A binder for this site on a bacterial CheW-like domain-containing protein faced a mixed chemical problem. An exposed strand edge offered backbone hydrogen bonds, while beside it lay nonpolar side chains bordered by charged ones, which are costly to bury without a partner.

Target sequence: MEQLQSTEQDILAEKANLMQLVGFFIGQEQFGVDILMVQEIIRKVPITSIPDAPEFIEGVINLRGNIIPVIDLRQRLNIMGIRERKNDPWILVLNVAGRVTGFLVDSVSEVLKIPNSAVMPPPDIVVEGLKSQYIMGVCKIDKGLLILLDFNRILEQEEIKKLKEIERN

Starting minibinder, 65 residues: FVEMLKAENGKDIAHFNVKGLVELMQQRIKDGMSVLDAMDKFEKDFKGYLKEFPEVYEEAIRLNQ

In silico complex, binder last:
Amino acid sequence: MEQLQSTEQDILAEKANLMQLVGFFIGQEQFGVDILMVQEIIRKVPITSIPDAPEFIEGVINLRGNIIPVIDLRQRLNIMGIRERKNDPWILVLNVAGRVTGFLVDSVSEVLKIPNSAVMPPPDIVVEGLKSQYIMGVCKIDKGLLILLDFNRILEQEEIKKLKEIERN
Amino acid sequence: FVEMLKAENGKDIAHFNVKGLVELMQQRIKDGMSVLDAMDKFEKDFKGYLKEFPEVYEEAIRLNQ
Repeated sequence: MEQLQSTEQDILAEKANLMQLVGFFIGQEQFGVDILMVQEIIRKVPITSIPDAPEFIEGVINLRGNIIPVIDLRQRLNIMGIRERKNDPWILVLNVAGRVTGFLVDSVSEVLKIPNSAVMPPPDIVVEGLKSQYIMGVCKIDKGLLILLDFNRILEQEEIKKLKEIERN
Repeated sequence: FVEMLKAENGKDIAHFNVKGLVELMQQRIKDGMSVLDAMDKFEKDFKGYLKEFPEVYEEAIRLNQ
């Protein structure tokens, strides 16, 4: 059954467990996050710094009465060699297992449709360039490699405790 | 789906309600649209709303002056 109709291809794509991802950039590297995790996208607003916060914590924002921590992914992933950021950062507000957190990125690009079968282990060169513990996998796309982050790992138990202390204060 | 919201400090912020757009896509599928058609429309809508975002952001900055 080679397929002849787009309707059959639609059904096969659904059965192939196709993901939709919001693409974003940090430097020249493109990353993806499951659209189901994404709550909203906000252009940078005043971020309130938190005394004694870990270095990767940019601060907090108050969004409709909710205090949301904002994490600088450049620092969290230890991405070296990135040129100075312009004054136009984006905030991706994600809900990761009930934890609503903002992530500061350089830009948001597009929605990507990726089959789960296309996800591969990260190659050694990607692992050496980024903190591998946060990388779920990679996928080839037209413009290069798409890096899939494990957002559950980015906020570890100890760091969640620190974030809760910041929100309480 | 792209609008200005009041932050707690009283300033306007530009906001794109991605979750709402995802829920609309899911409702279209429930109403009988094919999954791939709904995904394609979501992608087009997302791209269109993202282009509007700079204008909403600039208006929020102006109002906060």

Binding was never measured, and all structures and outcomes here were computed.

In the starting model, the binder's second strand and the beginning of its first helix ran along target Q39 to R43. Its second helix covered a nonpolar patch including target V22, I35, I41 and V111. Each trial made substitutions in the template, meaning the best binder so far.

## Trial 1: K19V and D40S

K19, in the first helix, lay against target Q39 and shared a backbone hydrogen bond with it. D40, in the second helix, formed a salt bridge with target K113. With K19V and D40S, the predicted complex seemed far more loosely bound. No reliable pose emerged. Valine, a poor helix former, may have disturbed the backbone pairing, but its effect could not be separated from the lost charge.

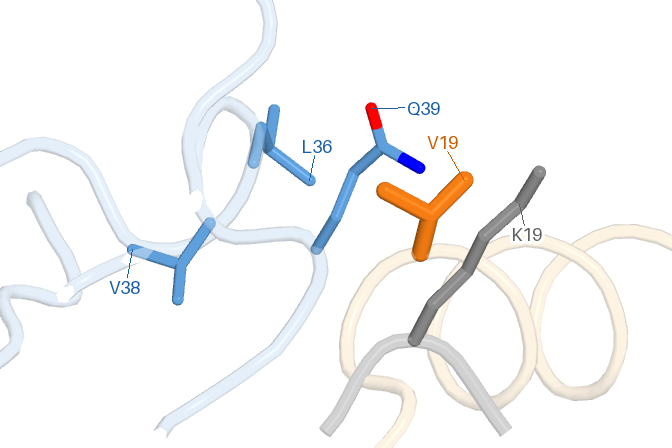
K19V, with the old side chain gray, the new one orange, and target L36, V38 and Q39 blue. These views use one predicted model apiece and draw its polar contacts as dashes; the text counts only contacts that most of the models share.

## Trial 2: E8P and V35E

Loop residue E8 rested on target N62, and V35, in the second helix, on target E14. Predicted binding with E8P and V35E held, and the template was kept. Neither new residue made a steady contact, suggesting that the original contacts contributed little.

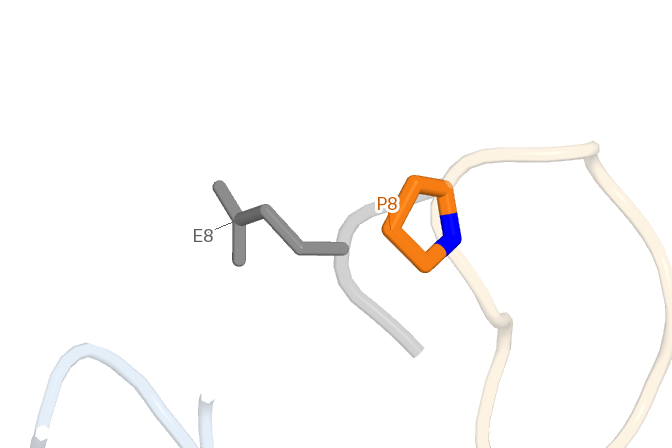
E8P, with the old binder laid onto the new pose and no target residue near enough to draw.

## Trial 3: N9R and F16K

Loop residue N9 grazed target P46. F16, in the second strand, met target I41 through both side-chain packing and a backbone hydrogen bond. The model suggested that N9R with F16K greatly loosened binding relative to the template. The binder could not be placed with confidence. A charged lysine probably suited the nonpolar I41 poorly, though N9R may have contributed.

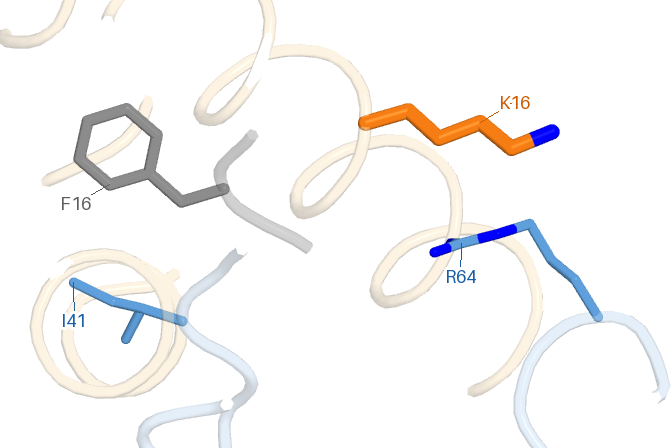
F16K laid onto the earlier pose, with target I41 and R64.

## Trial 4: L36Y and F46V

In the second helix, L36 brushed target L18, while F46 sat against target V22, I41, E110 and V111. The L36Y/F46V variant was expected to bind far more weakly than the template. Its position was uncertain. Valine is short and branched at the beta carbon, next to the backbone, so it may have both left a cavity and weakened the helix.

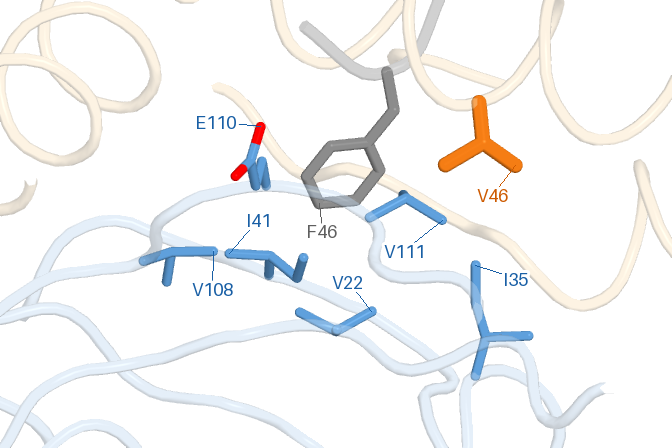
F46V among target V22, I35, I41, V108, E110 and V111.

## Trial 5: I13M and D40Y

I13, in the second strand, leaned on target V45, and D40 paired with target K113. With I13M and D40Y, the modeled complex seemed much more loosely bound. No dependable contacts could be read. Methionine lacks the beta branch that favors strands, and tyrosine replaced a small acid with a bulky ring; either could have been responsible.

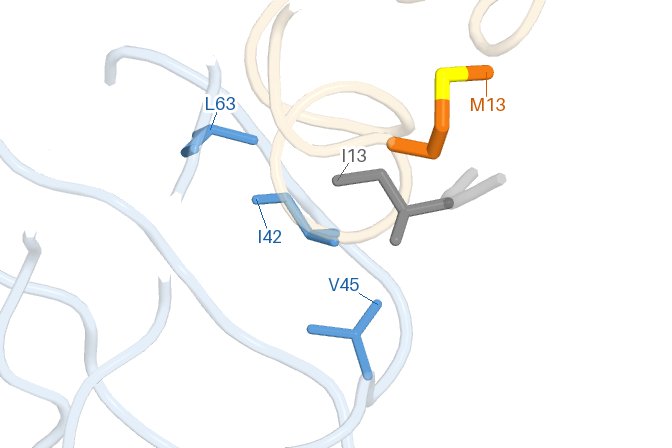
I13M laid onto the earlier pose, with target I42, V45 and L63.

## Trial 6: F16W and Y57Q

F16 lay on target I41, and Y57, in the second helix, on target R43. Predicted binding with F16W and Y57Q worsened sharply, leaving no trustworthy pose. Tryptophan may have been too large for its space, or glutamine a poor replacement for a flat ring against arginine.

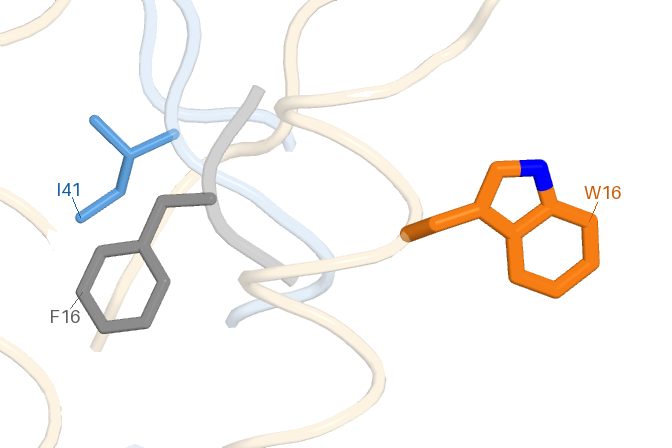
F16W laid onto the earlier pose, with target I41.

## Trial 7: E8S and I13L

E8 contacted target N62, and I13 target V45. Modeling suggested that E8S with I13L loosened binding greatly, and the placement was unresolved. Since E8 had been replaced without apparent cost in trial 2, suspicion fell on leucine, which, like methionine, lacks a beta branch. Serine could also have made the loop more flexible.

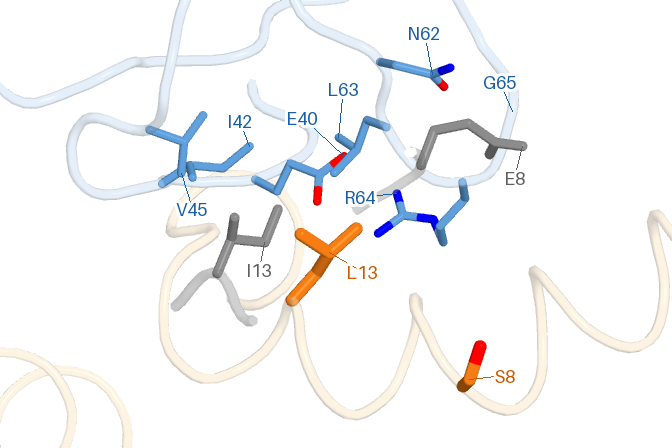
I13L and E8S laid onto the earlier pose, with target residues including I42, V45, N62 and L63.

## Trial 8: K11L and F46I

K11, in the second strand, had no steady target contact, whereas F46 covered the nonpolar patch. The K11L/F46I variant was expected to bind much more weakly than the template. It found no convincing pose. Isoleucine shares valine's beta branch, so the parallel with trial 4 hinted that this shape suited helical position 46 poorly, although neither substitution was tested alone.

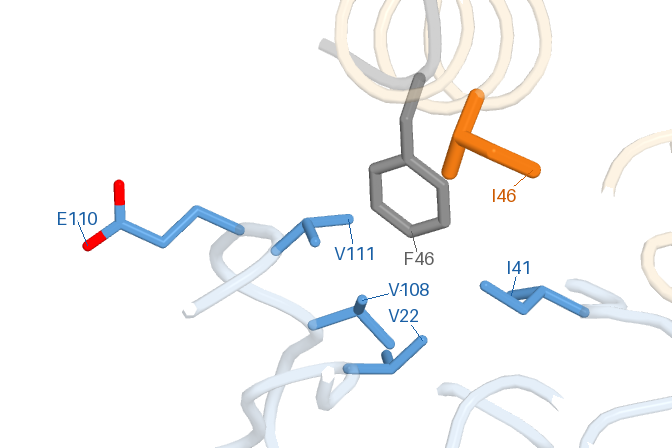
F46I laid onto the earlier pose, with target V22, I41, V108, E110 and V111.

## Trial 9: K11Q and D12N

Neither K11 nor its strand neighbor D12 touched the target consistently. With K11Q and D12N, the predicted complex seemed more tightly bound, and this variant became the template. Q11 just reached target P46, and N12 target K44. Elsewhere, binder H15 gained packing against target I42, and binder E43 a hydrogen bond to target Q20. The neutral amides may have helped the strand settle, since their own contacts were marginal.

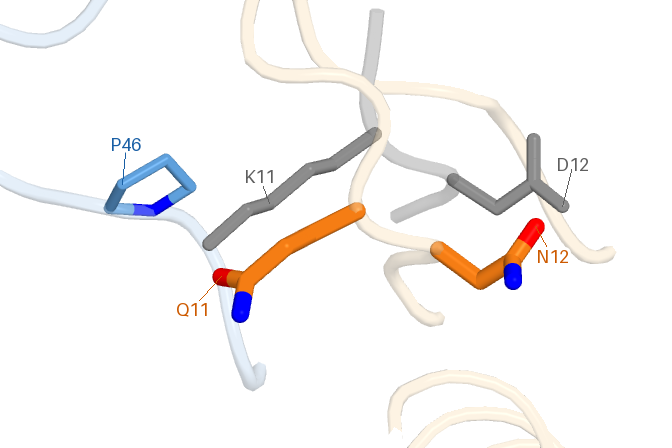
K11Q and D12N with target P46.

## Trial 10: F42Y and Y57W

F42, in the second helix, pressed against target I35 and V111. Y57 now lay against target R43, K44 and D88, hydrogen bonding to the last. Computed binding with F42Y and Y57W worsened greatly. With no reliable pose, two explanations remained plausible: tyrosine put a hydroxyl into nonpolar surroundings, or tryptophan could not reproduce the fit and hydrogen bond of Y57.

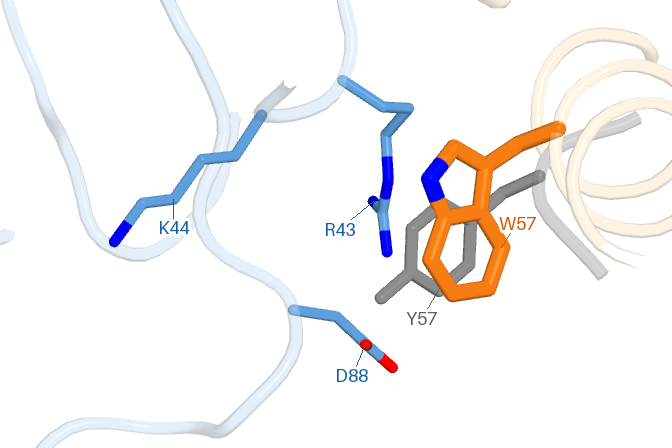
Y57W with target R43, K44 and D88.

## Trial 11: E8P and P54N

In this template, E8 both touched and hydrogen bonded to target N62, while P54, in the second helix, had no steady contact. The modeled complex suggested that E8P with P54N tightened binding, and both were carried forward. P8 still rested on target N62, and N54 grazed target W90. Binder E3 gained a salt bridge to target R64, while the H15 and E43 contacts gained in trial 9 disappeared. E8P had brought no gain in trial 2, so removing a helical proline was a plausible cause, but the template and accompanying substitution differed.

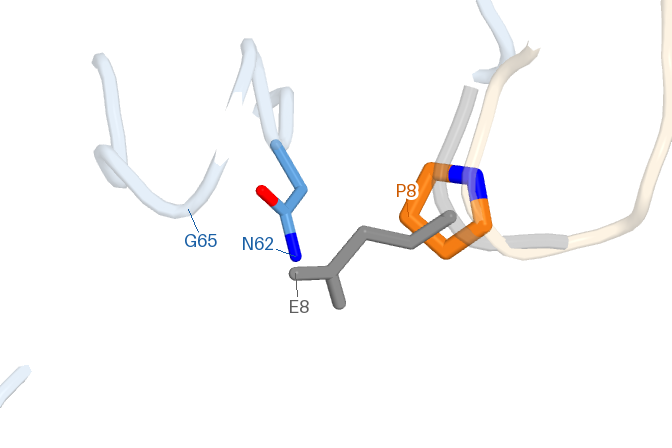
E8P with target N62 and G65.

## Trial 12: F16L and L36F

F16 still paired with target I41, and L36 skimmed target L18. The F16L/L36F variant was expected to bind about as tightly as the template, which was retained. L16 preserved both the packing and the backbone hydrogen bond, and F36 remained peripheral. A moderately sized nonpolar side chain apparently sufficed at position 16, even without a ring.

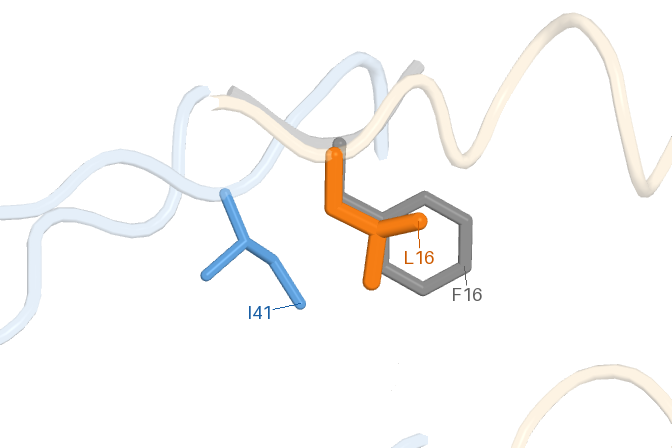
F16L with target I41.

## Trial 13: I13V and D40L

I13 lay against target K44 and V45, and D40 formed its salt bridge with target K113. With I13V and D40L, the modeled complex seemed just as tightly bound, so the template stayed. V13 kept both contacts, L40 only brushed target K113, and binder E43 regained its hydrogen bond to target Q20. This supported a preference for beta branching at position 13 and suggested that the D40 salt bridge was dispensable here.

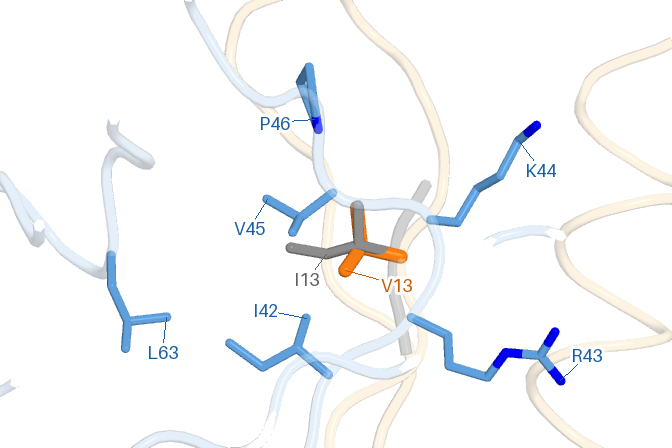
I13V with target I42, R43, K44, V45, P46 and L63.

## Trial 14: L36F and F46M

L36 lightly touched target L18, and F46 covered target V22, I41, V108 and V111. Predicted binding with L36F and F46M held, without displacing the template. F36 grazed target E14, and M46 kept only target V111. Binder E43 also lost its packing against target V111, as did binder L50 against target W90. These thinner contacts did not explain the tolerance; perhaps flexible methionine suited the helix better than valine or isoleucine had.

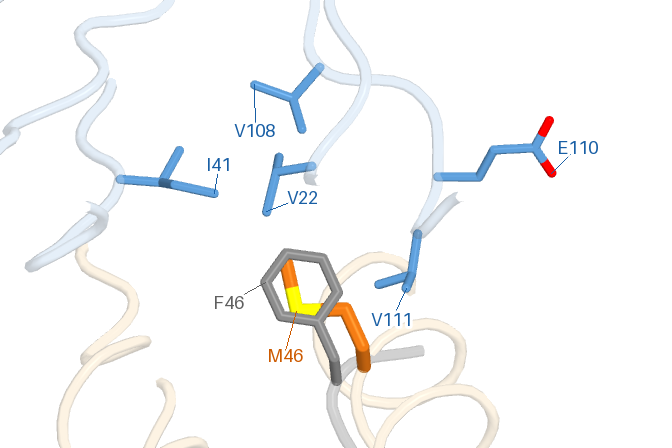
F46M with target V22, I41, V108, E110 and V111.

## Trial 15: A14M and M39W

A14, in the second strand, shared a backbone hydrogen bond with target R43. M39, in the second helix, nestled against target L18, Q20 and K113, with a backbone hydrogen bond to Q20. The model suggested that A14M with M39W greatly loosened binding. M14 kept its bond and added packing against target R43 and K44. W39 contacted target Q20 and I35 but lost the other interactions. The binder also lost its contacts from E3 to target R64, A7 to target P46 and I13 to target K44. Added bulk at either position may have shifted the whole binder.

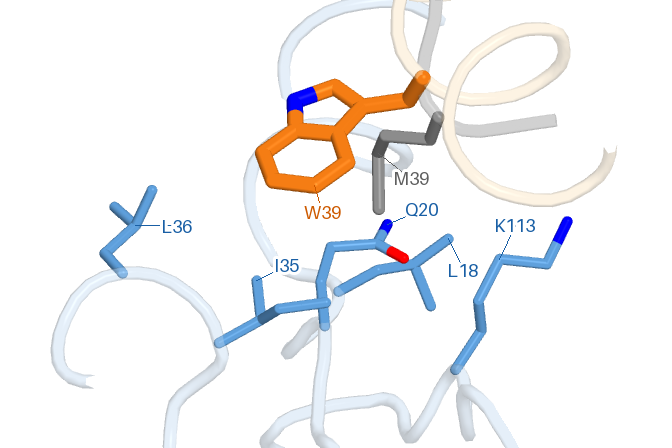
M39W with target L18, Q20, I35, L36 and K113.

## Trial 16: F16Q and F42K

F16 covered target I41, and F42 target I35 and V111. The F16Q/F42K variant was expected to bind far more weakly than the template. No credible arrangement emerged. Both substitutions offered polar groups to nonpolar surfaces, which probably could not repay the cost of shedding water.

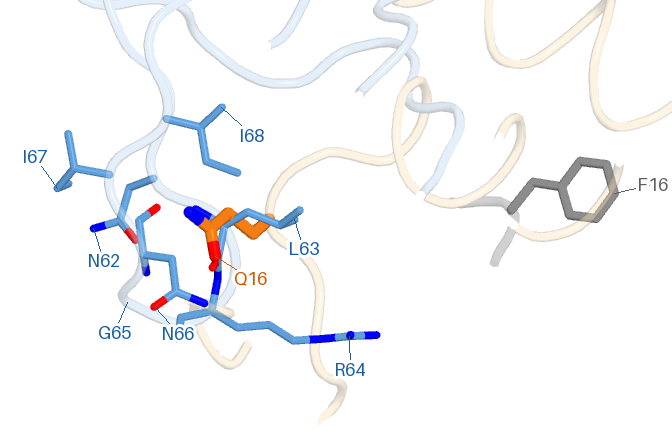
F16Q laid onto the earlier pose, with target N62 through I68.

## Trial 17: A7D and Q11K

A7, in the first strand, rested on target P46, and Q11 brushed target K44 and P46. With A7D and Q11K, the predicted complex seemed about as tightly bound, and the template was unchanged. D7 kept its contact, while K11 made no steady one. Restoring lysine without apparent cost hinted that D12N mattered more in trial 9, unless A7D compensated here.

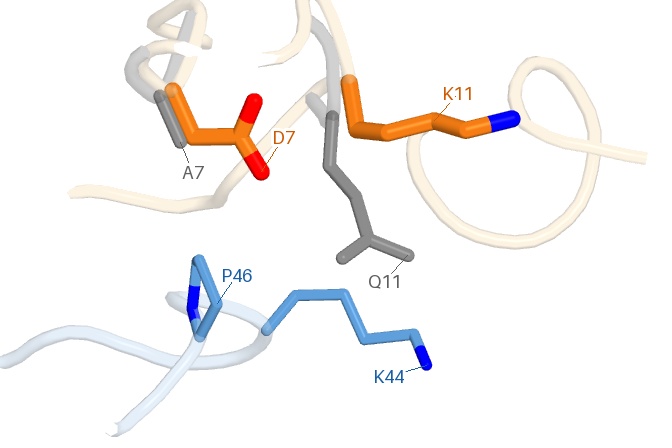
A7D and Q11K with target K44 and P46.

## The resulting design

The best design came from trial 11 and carried E8P, K11Q, D12N and P54N. It was predicted to bind far better than the starting binder, with a confidently modeled interface.

Final sequence: FVEMLKAPNGQNIAHFNVKGLVELMQQRIKDGMSVLDAMDKFEKDFKGYLKEFNEVYEEAIRLNQ

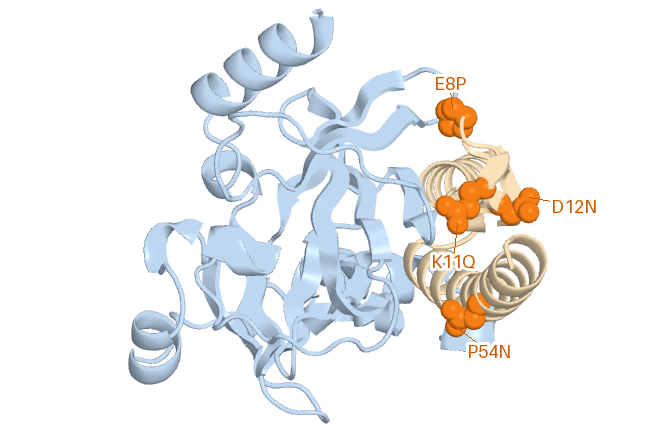
The final complex, with the target pale blue, the binder pale orange and the substituted side chains as orange spheres.

The predictions favored preserving the center of the interface and adjusting its margins, where gains came with neutral amides at binder positions 11 and 12, and with a loop proline at 8 alongside removal of the helical proline at 54. Binder positions 14, 16, 18 and 19 paired with the target backbone, while M39, F42, F46, L50, F53 and Y57 covered the adjoining surface.

Because substitutions came in pairs, individual preferences remained inferences. The models favored a beta-branched residue at binder position 13, phenylalanine or leucine at 16, and phenylalanine or methionine at 46, with K19, F42 and Y57 retained. An acid at 40 appeared optional. They disfavored polar side chains at 16 and 42, tryptophan at 16, beta branching at 46, and enlarging 14 and 39 together.